# A minibinder against the flagellar secretion chaperone FliS from Ferrimonas

Target sequence: MRGSLKAYSKMSVDSQKAEASPHKVVQLLLGGSIDKLIQAKLCIETKQISKKGELTGRTVEILTHLKAALDFEKGGEIADNLSALYEYAIRRITEANAENSGEKLDEVIDLLKTVKEGWDAIPAEHHQLKTPA

Starting binder sequence: QKKESIKAILKELKKDFINKFPYDFLYKGSYEILVATYKALYLLLDEEEKEEFKKEMKEEEEEEEEEEEEDEESIEEFYKQAIKFIVAILIKRQ

Computed backbone of the complex, before any changes:
Amino acid sequence: MRGSLKAYSKMSVDSQKAEASPHKVVQLLLGGSIDKLIQAKLCIETKQISKKGELTGRTVEILTHLKAALDFEKGGEIADNLSALYEYAIRRITEANAENSGEKLDEVIDLLKTVKEGWDAIPAEHHQLKTPA
Amino acid sequence: QKKESIKAILKELKKDFINKFPYDFLYKGSYEILVATYKALYLLLDEEEKEEFKKEMKEEEEEEEEEEEEDEESIEEFYKQAIKFIVAILIKRQ
């Protein structure tokens, strides 16, 4: 029975492997970015300026990764549009951080929620990268 | 150009996601972004979760240390495993 606990842990990770699709990774990064910005806005309201700077900085790093991970050759106009949105969001977060502006953070939160809503709506059949020849 | 352009881009993007999005072509899924993906996901962990992740990866490393691994496949597999662990921790949170 003791070996089953460790084997169960590894088996749980393996069975979650199908749920850890590239689609899921992007969902987690978008959701995490939104959550950090919401926390940063609260930090502005409670004057936790150091924590707000940390949260916005980490969010910029995540969005920079999402922008850098885009495949412009295969993704075409959609990749171009996402890149423009990520670039705008990064710039706006930087401005909000310098100004301690909760309103500018709200704008980026709403923008990222719109992107995530669309991403979440992609049907599960497309998550498995089905390739019709 | 900025705010009005962004609203137009968002509207178009939302429509593209719903209609005919071959998302498998949108993001690179190769080794060259594996490290960056790991780093981005790691930023989502809180301090307790970081300690859980480090403990799990340390136990894996100690078990493999007796065999000594040197090739690029071992490094790639390390980051793939790290990503899986972080995703599992984040899914458990939800």

All structures and binding effects described here are model predictions, not experimental findings.

## The loop between binder helices 1 and 2

The first candidate was F25V + E67L. Binder F25 lay against target K74 and made a backbone hydrogen bond with G75, while binder E67 had no lasting contact. The pair appeared favorable to predicted binding and became the reference. V25 only grazed target D71, and L67 made no persistent contact. The contacts did not explain the gain, and neither swap could be credited alone.

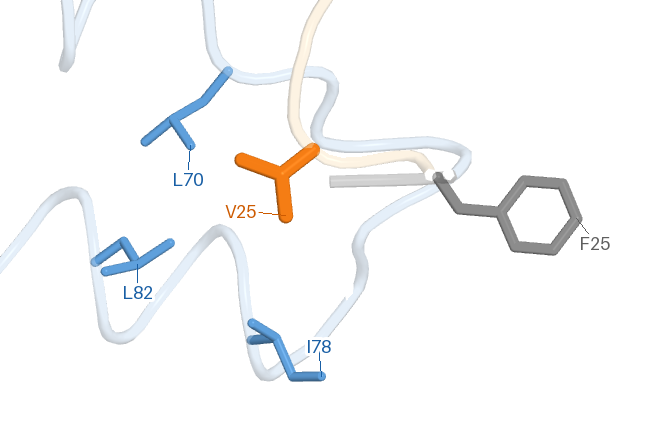
F25V near target L70, I78 and L82, with the old binder laid onto the new pose, the old side chain gray, the new one orange and target residues blue. In every panel, a dashed line is a polar contact in that particular model; only those that persist from model to model count as bonds in the text.

Next came F21L + D24V. Binder F21 rested on target I122 and H126, and D24 brushed target K130. For this mutant, predicted binding diminished. V24 reached target I78, L82 and W119, but L21 scarcely met H126, the pose shifted, and binder Y27 left target A69 and L70. The new hydrophobic contact may have come at the expense of the rest of the loop.

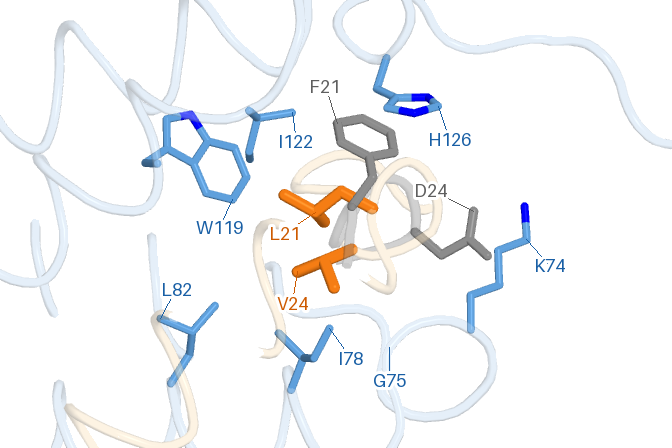
F21L + D24V near target K74, I78, L82, W119, I122 and H126.

In K28R + K84T, binder K28 had no consistent partner in the reference, and K84, on helix 4, just reached target A20. The variant was predicted to lower affinity. R28 hydrogen-bonded to the backbone of target A68 and A69 and lay against D71, while T84 met target Q16. These added contacts offered no explanation for the decline.

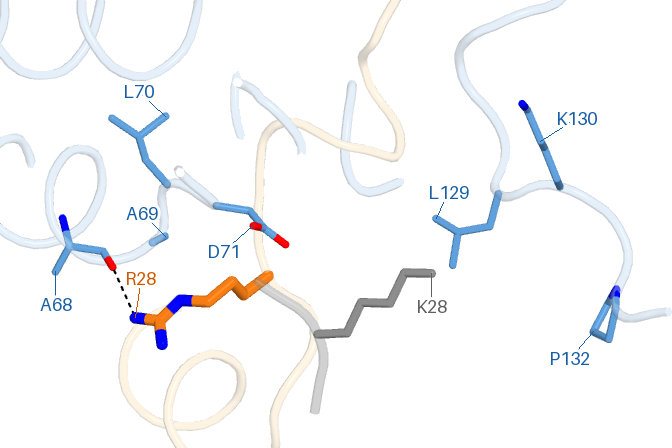
K28R near target A68, A69, L70 and D71.

I6M + L26K changed binder I6, which sat on target L85 and Y88, and L26, which lightly touched target A69. In the model, the pair was strongly unfavorable to binding, and no reliable pose emerged. In the starting design, L26 had occupied a hydrophobic patch including target L70, L82 and W119, so a charge there was a plausible cause, though the methionine could not be excluded.

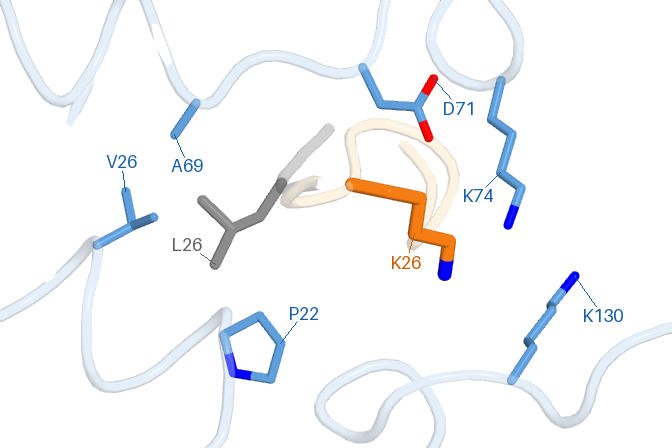
L26K near target P22, V26, A69, D71 and K74.

## The helical contacts around target T114 and H65

L10A shortened a helix 1 leucine that contacted target L85 and T114. Predicted binding was enhanced, and this became the reference. A10 kept only T114, but binder I6 gained target L111, L13 gained N81 and K14 settled against E117, although I9 lost L85. The small side chain probably let the helix seat better against the target.

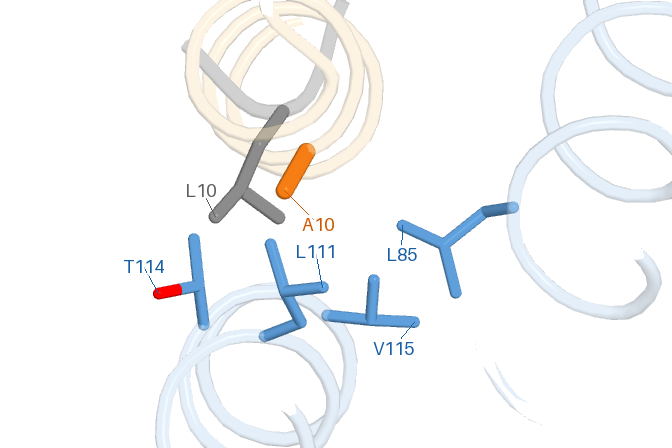
L10A near target L85, L111, T114 and V115.

E4K + A36G followed. Binder E4 had no regular contact, and A36, on helix 2, lay against target H65. The variant came out as affinity-enhancing in the prediction, and both swaps were carried forward. K4 grazed target E77 and G36 barely met H65, while binder T37 gained a backbone hydrogen bond to H65 and F17 gained target L82. Losing the methyl may have let helix 2 approach more closely, or the lysine may have suited the acidic E77; the pair did not separate these effects.

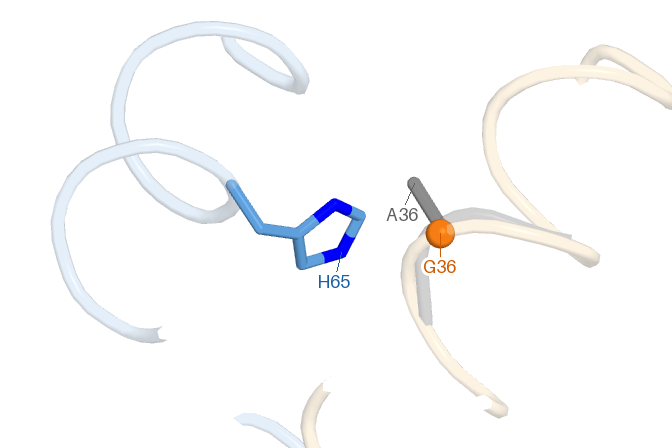
A36G beside target H65.

K14R replaced a binder lysine that lay along target T114, E117 and G118 and formed a salt bridge with E117. The swap seemed inconsequential for predicted binding, so the reference stood. R14 reproduced all these contacts, suggesting that either long, positive side chain could serve.

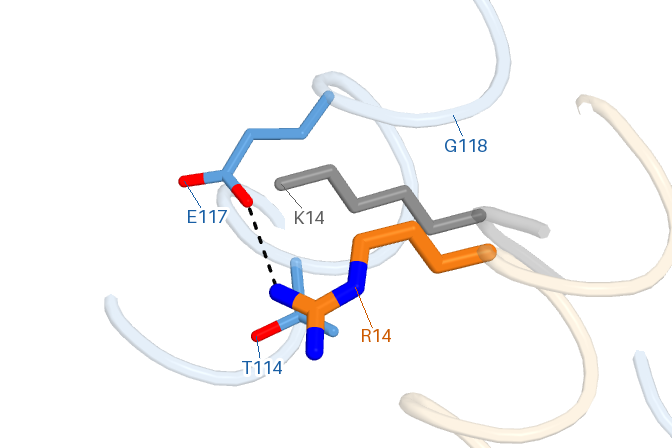
K14R near target T114, E117 and G118.

## Helices 1, 3 and 4 of the binder

K80L changed a helix 4 residue with no stable target contact. Predicted binding was preserved, and the swap was not kept. L80 found no partner either, as would be expected of a position outside the interface.

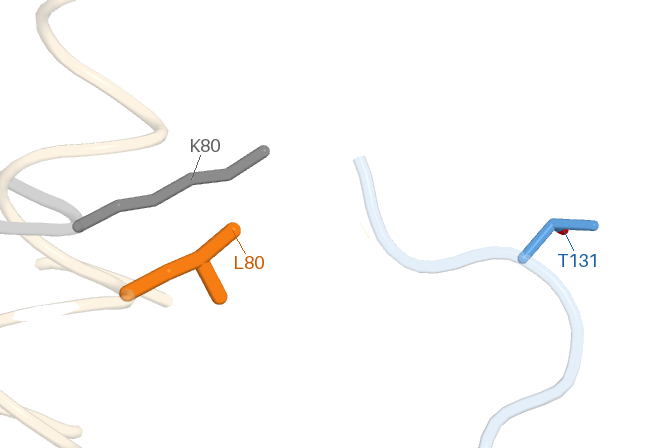
K80L with target T131.

A10P + K50P altered binder A10, which touched target T114, and K50, which sat on helix 3 near the like-charged target R58. The variant was predicted to lower affinity sharply. P10 contacted target L85, L111, T114 and V115, and P50 had no lasting partner, while binder I6 lost target L111 and L13 lost L85. Proline lacks the amide hydrogen that a helix needs, so either swap could have distorted its helix, whatever contacts it added.

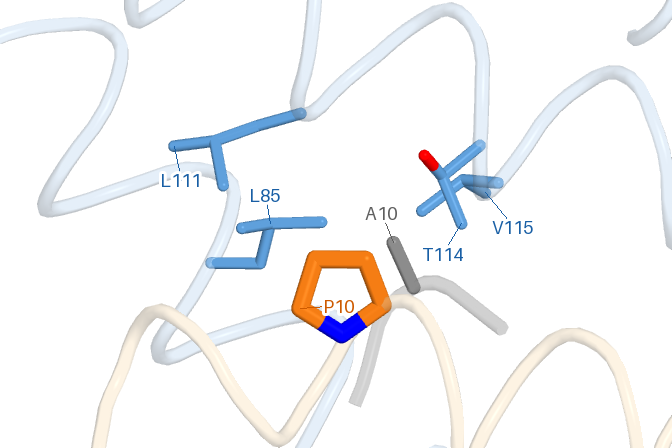
A10P near target L85, L111, T114 and V115.

In K4E + I6F, binder K4 had been skimming target E77, and I6 rested on target L85, Y88 and L111. The pair appeared to make little difference to modelled binding and was set aside. E4 had no steady contact, while F6 kept the isoleucine's partners and added A84. Unless the two effects cancelled, this patch had room for an aromatic ring and the charge at position 4 mattered little.

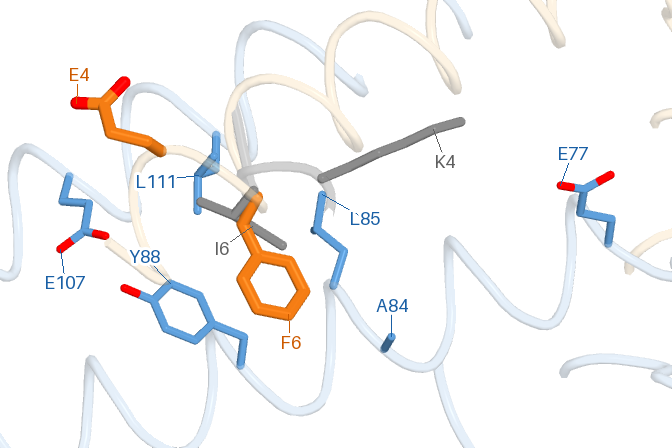
K4E + I6F near target E77, A84, L85, Y88 and L111.

## The loop and helix 4 around target A20 and P22

G29F put a ring on a binder loop glycine that had no consistent contact. Predicted binding held level, leaving the reference unchanged. F29 reached target P22, and binder L26 gained target L70 but lost W119, while K28 stopped packing against target A69. The loop seemed to have traded contacts without net benefit.

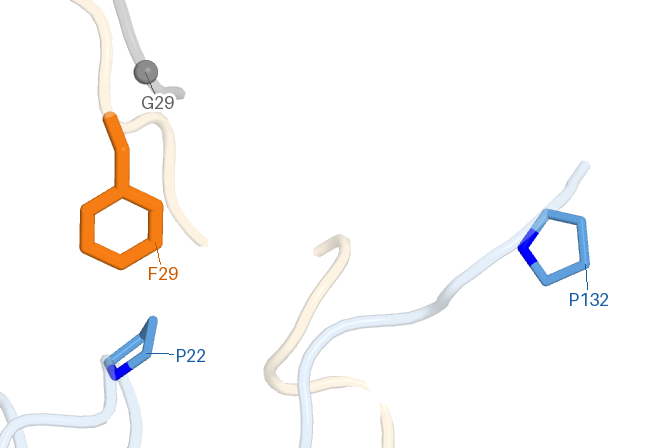
G29F near target P22 and P132.

V25A trimmed binder V25, which in the current reference lay on target K74 and made a backbone hydrogen bond with G75. The variant was modelled as affinity-preserving and was not adopted. A25 kept both interactions, so in this pose the backbone probably mattered more than the valine's branches.

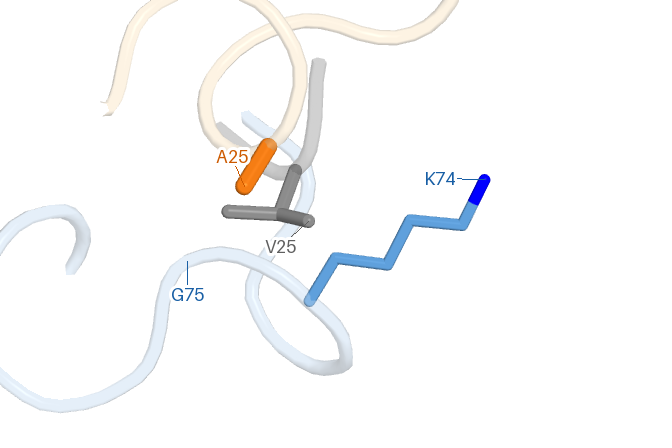
V25A beside target K74 and G75.

V87H replaced a helix 4 valine that nestled against target A20 and L28. It proved unfavorable to predicted binding. H87 touched target E19 and A20 but no longer L28, and binder L90 lost that leucine too. The larger, more polar ring likely fitted this hydrophobic spot poorly and displaced its neighbor.

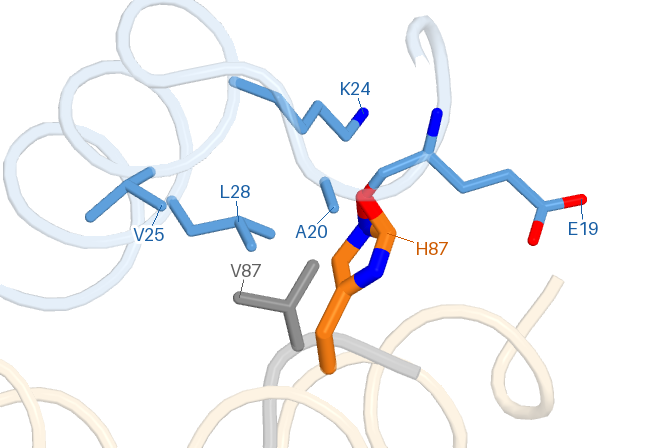
V87H near target E19, A20, K24, V25 and L28.

S74G changed a helix 4 serine with no regular target contact. Computed binding was essentially maintained, and the reference stayed. G74 was likewise without a partner, which probably explained the indifference.

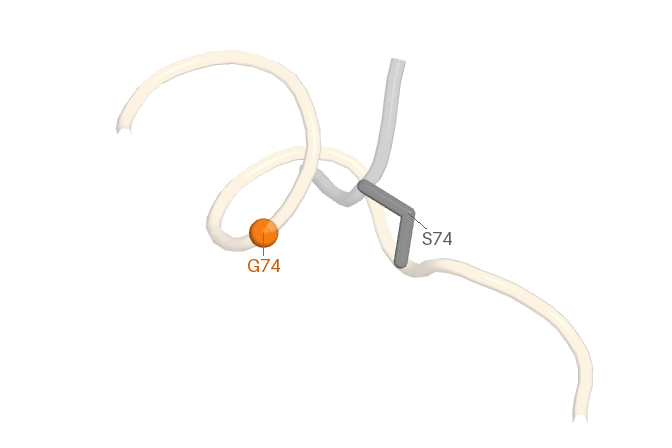
S74G, with no target residue close enough to be drawn.

I9T + K84L changed binder I9, which contacted target N81, and K84, which contacted target A20. The prediction classed this variant as affinity-preserving, and it was not carried forward. T9 kept N81, and L84 only brushed target Y8, M11, S15 and A20. The pose shifted, and binder L26 and Y27 lost their hydrogen bonds to target D71 and Y86, respectively. Those bonds were perhaps dispensable, since the loop had already varied between models.

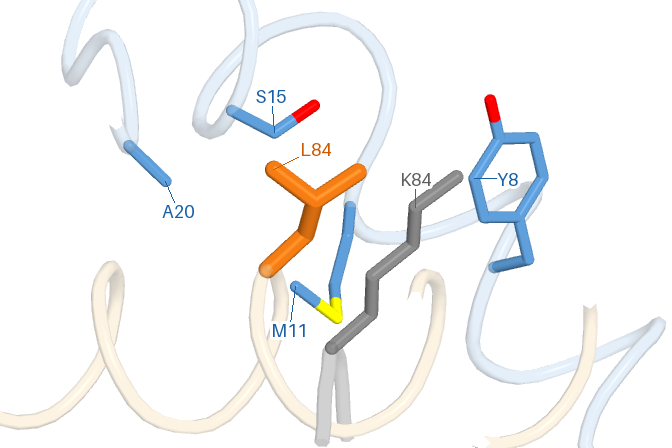
K84L near target Y8, M11, S15 and A20.

K28L replaced a binder lysine that now lay across target A69, L70 and D71, with a backbone hydrogen bond to A69. The swap appeared favorable to predicted binding and became the reference. L28 packed against target P22 instead, and the pose shifted. Binder F17 gained target I78, and binder P22 gained target W119 and I122, while Y23 gave up target H23 and W119. A nonpolar side chain suits a proline ring, but the benefit may have come as much from the reseated loop.

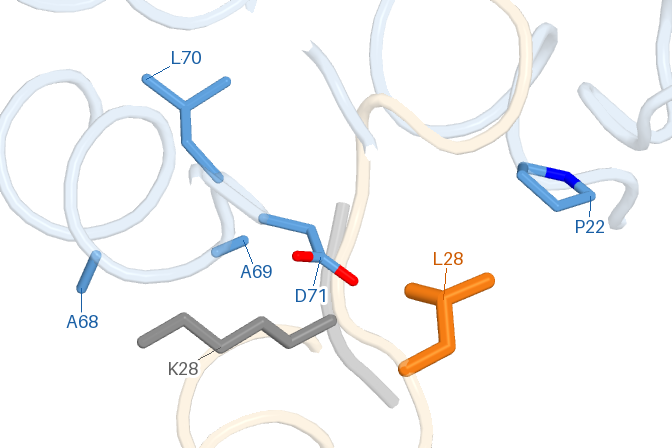
K28L near target P22, A68, A69, L70 and D71.

## The contacts near target R58, L85 and H126

K50E reversed the charge of the binder lysine lying near target R58. For this mutant, predicted binding weakened. E50 formed no salt bridge or other lasting contact. Farther away, binder P22 lost target W119 and I122, and Y23 lost its hydrogen bond to target H126. The local contacts did not explain this, but removing an apparent repulsion had not helped.

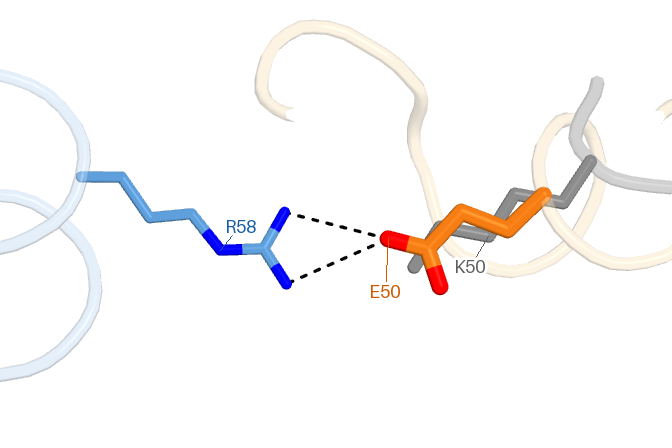
K50E beside target R58.

I6M + F21L changed binder I6, on target L85, Y88 and L111, and F21, now on target P123 and H126. The variant was computed to be affinity-lowering. M6 kept the isoleucine's partners and added A84, whereas L21 held only H126. Binder Y23 lost target T131, and D24 lost its backbone hydrogen bond with target L129. The losses clustered in the loop, pointing tentatively to position 21.

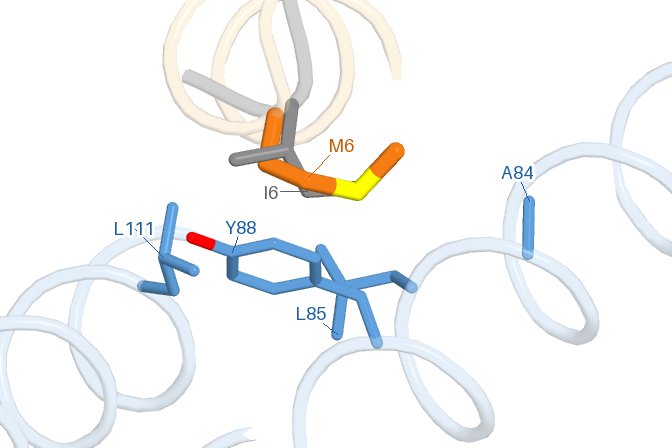
I6M near target A84, L85, Y88 and L111.

F21L was then tried alone, again replacing the ring that lay on target P123 and H126. It was unfavorable to predicted binding. L21 retained only H126, binder Y23 lost target T131 and P132, and D24 again lost its bond with L129. This swap was therefore enough to produce a decline without I6M. The broad phenylalanine ring probably helped hold the target's C-terminal stretch against the loop.

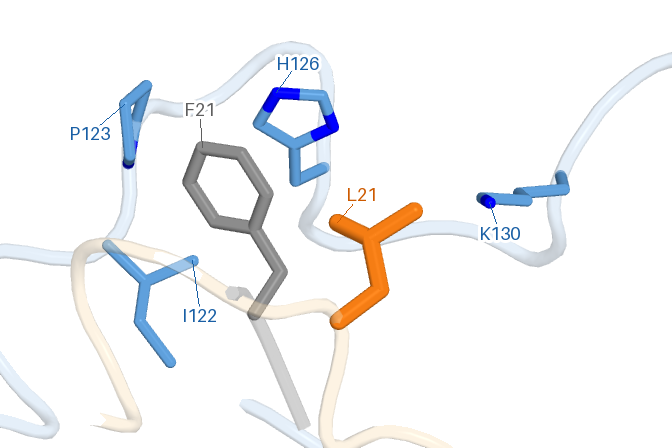
F21L near target I122, P123, H126 and K130.

## What FliS wants from a binder

The best design was the K28L candidate, carrying E4K + L10A + F25V + K28L + A36G + E67L. Its predicted binding was far better than that of the start, and its interface was modelled with confidence.

Final binder sequence: QKKKSIKAIAKELKKDFINKFPYDVLYLGSYEILVGTYKALYLLLDEEEKEEFKKEMKEEEEEEEELEEEDEESIEEFYKQAIKFIVAILIKRQ

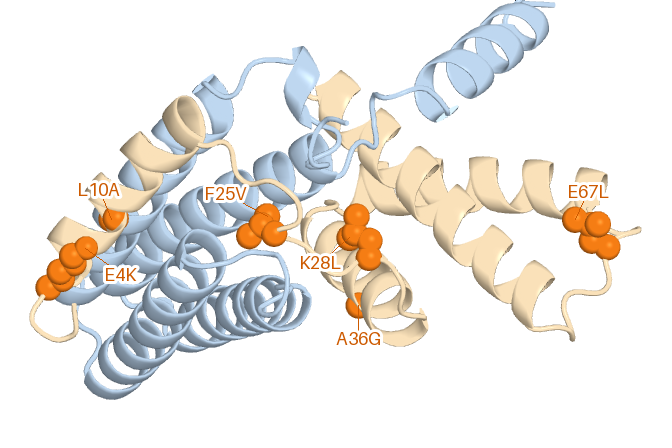
The final complex, with the target pale blue, the binder pale orange and the side chains that differ from the start shown as orange spheres.

On helix 1, the predictions favored a hydrophobic face. Binder I6 covered target L85, Y88 and L111, while L13 and F17 covered the surface around I78 and L82, with F17 extending to W119. Position 10, facing target T114, did better with alanine than leucine, and position 14 accepted lysine or arginine opposite target E117.

In the loop, the models favored phenylalanine over leucine at 21, against target P123 and H126, and leucine over lysine at 28, against target P22. Binder P22 and L26 supplied further nonpolar packing, Y23 and D24 hydrogen-bonded to the target's C-terminal stretch, and V25 and Y27 made backbone hydrogen bonds with target D71 and A69.

On the other side of the interface, binder T37 hydrogen-bonded to target H65, and A40, L41, L43 and L44 covered the surface around L29 and I62. Binder V87 and L90 shared target L28, where the compact valine was preferred to histidine. Swaps at binder 74 and 80, away from the target, made little predicted difference.

The predictions argued against histidine at 87, leucine at 21 and glutamate at 50. Prolines within the helices and lysine at 26 also looked risky, although these appeared only in paired swaps. New contacts alone were a poor guide, and the models favored changes that let helix 1 and the loop sit well as a whole.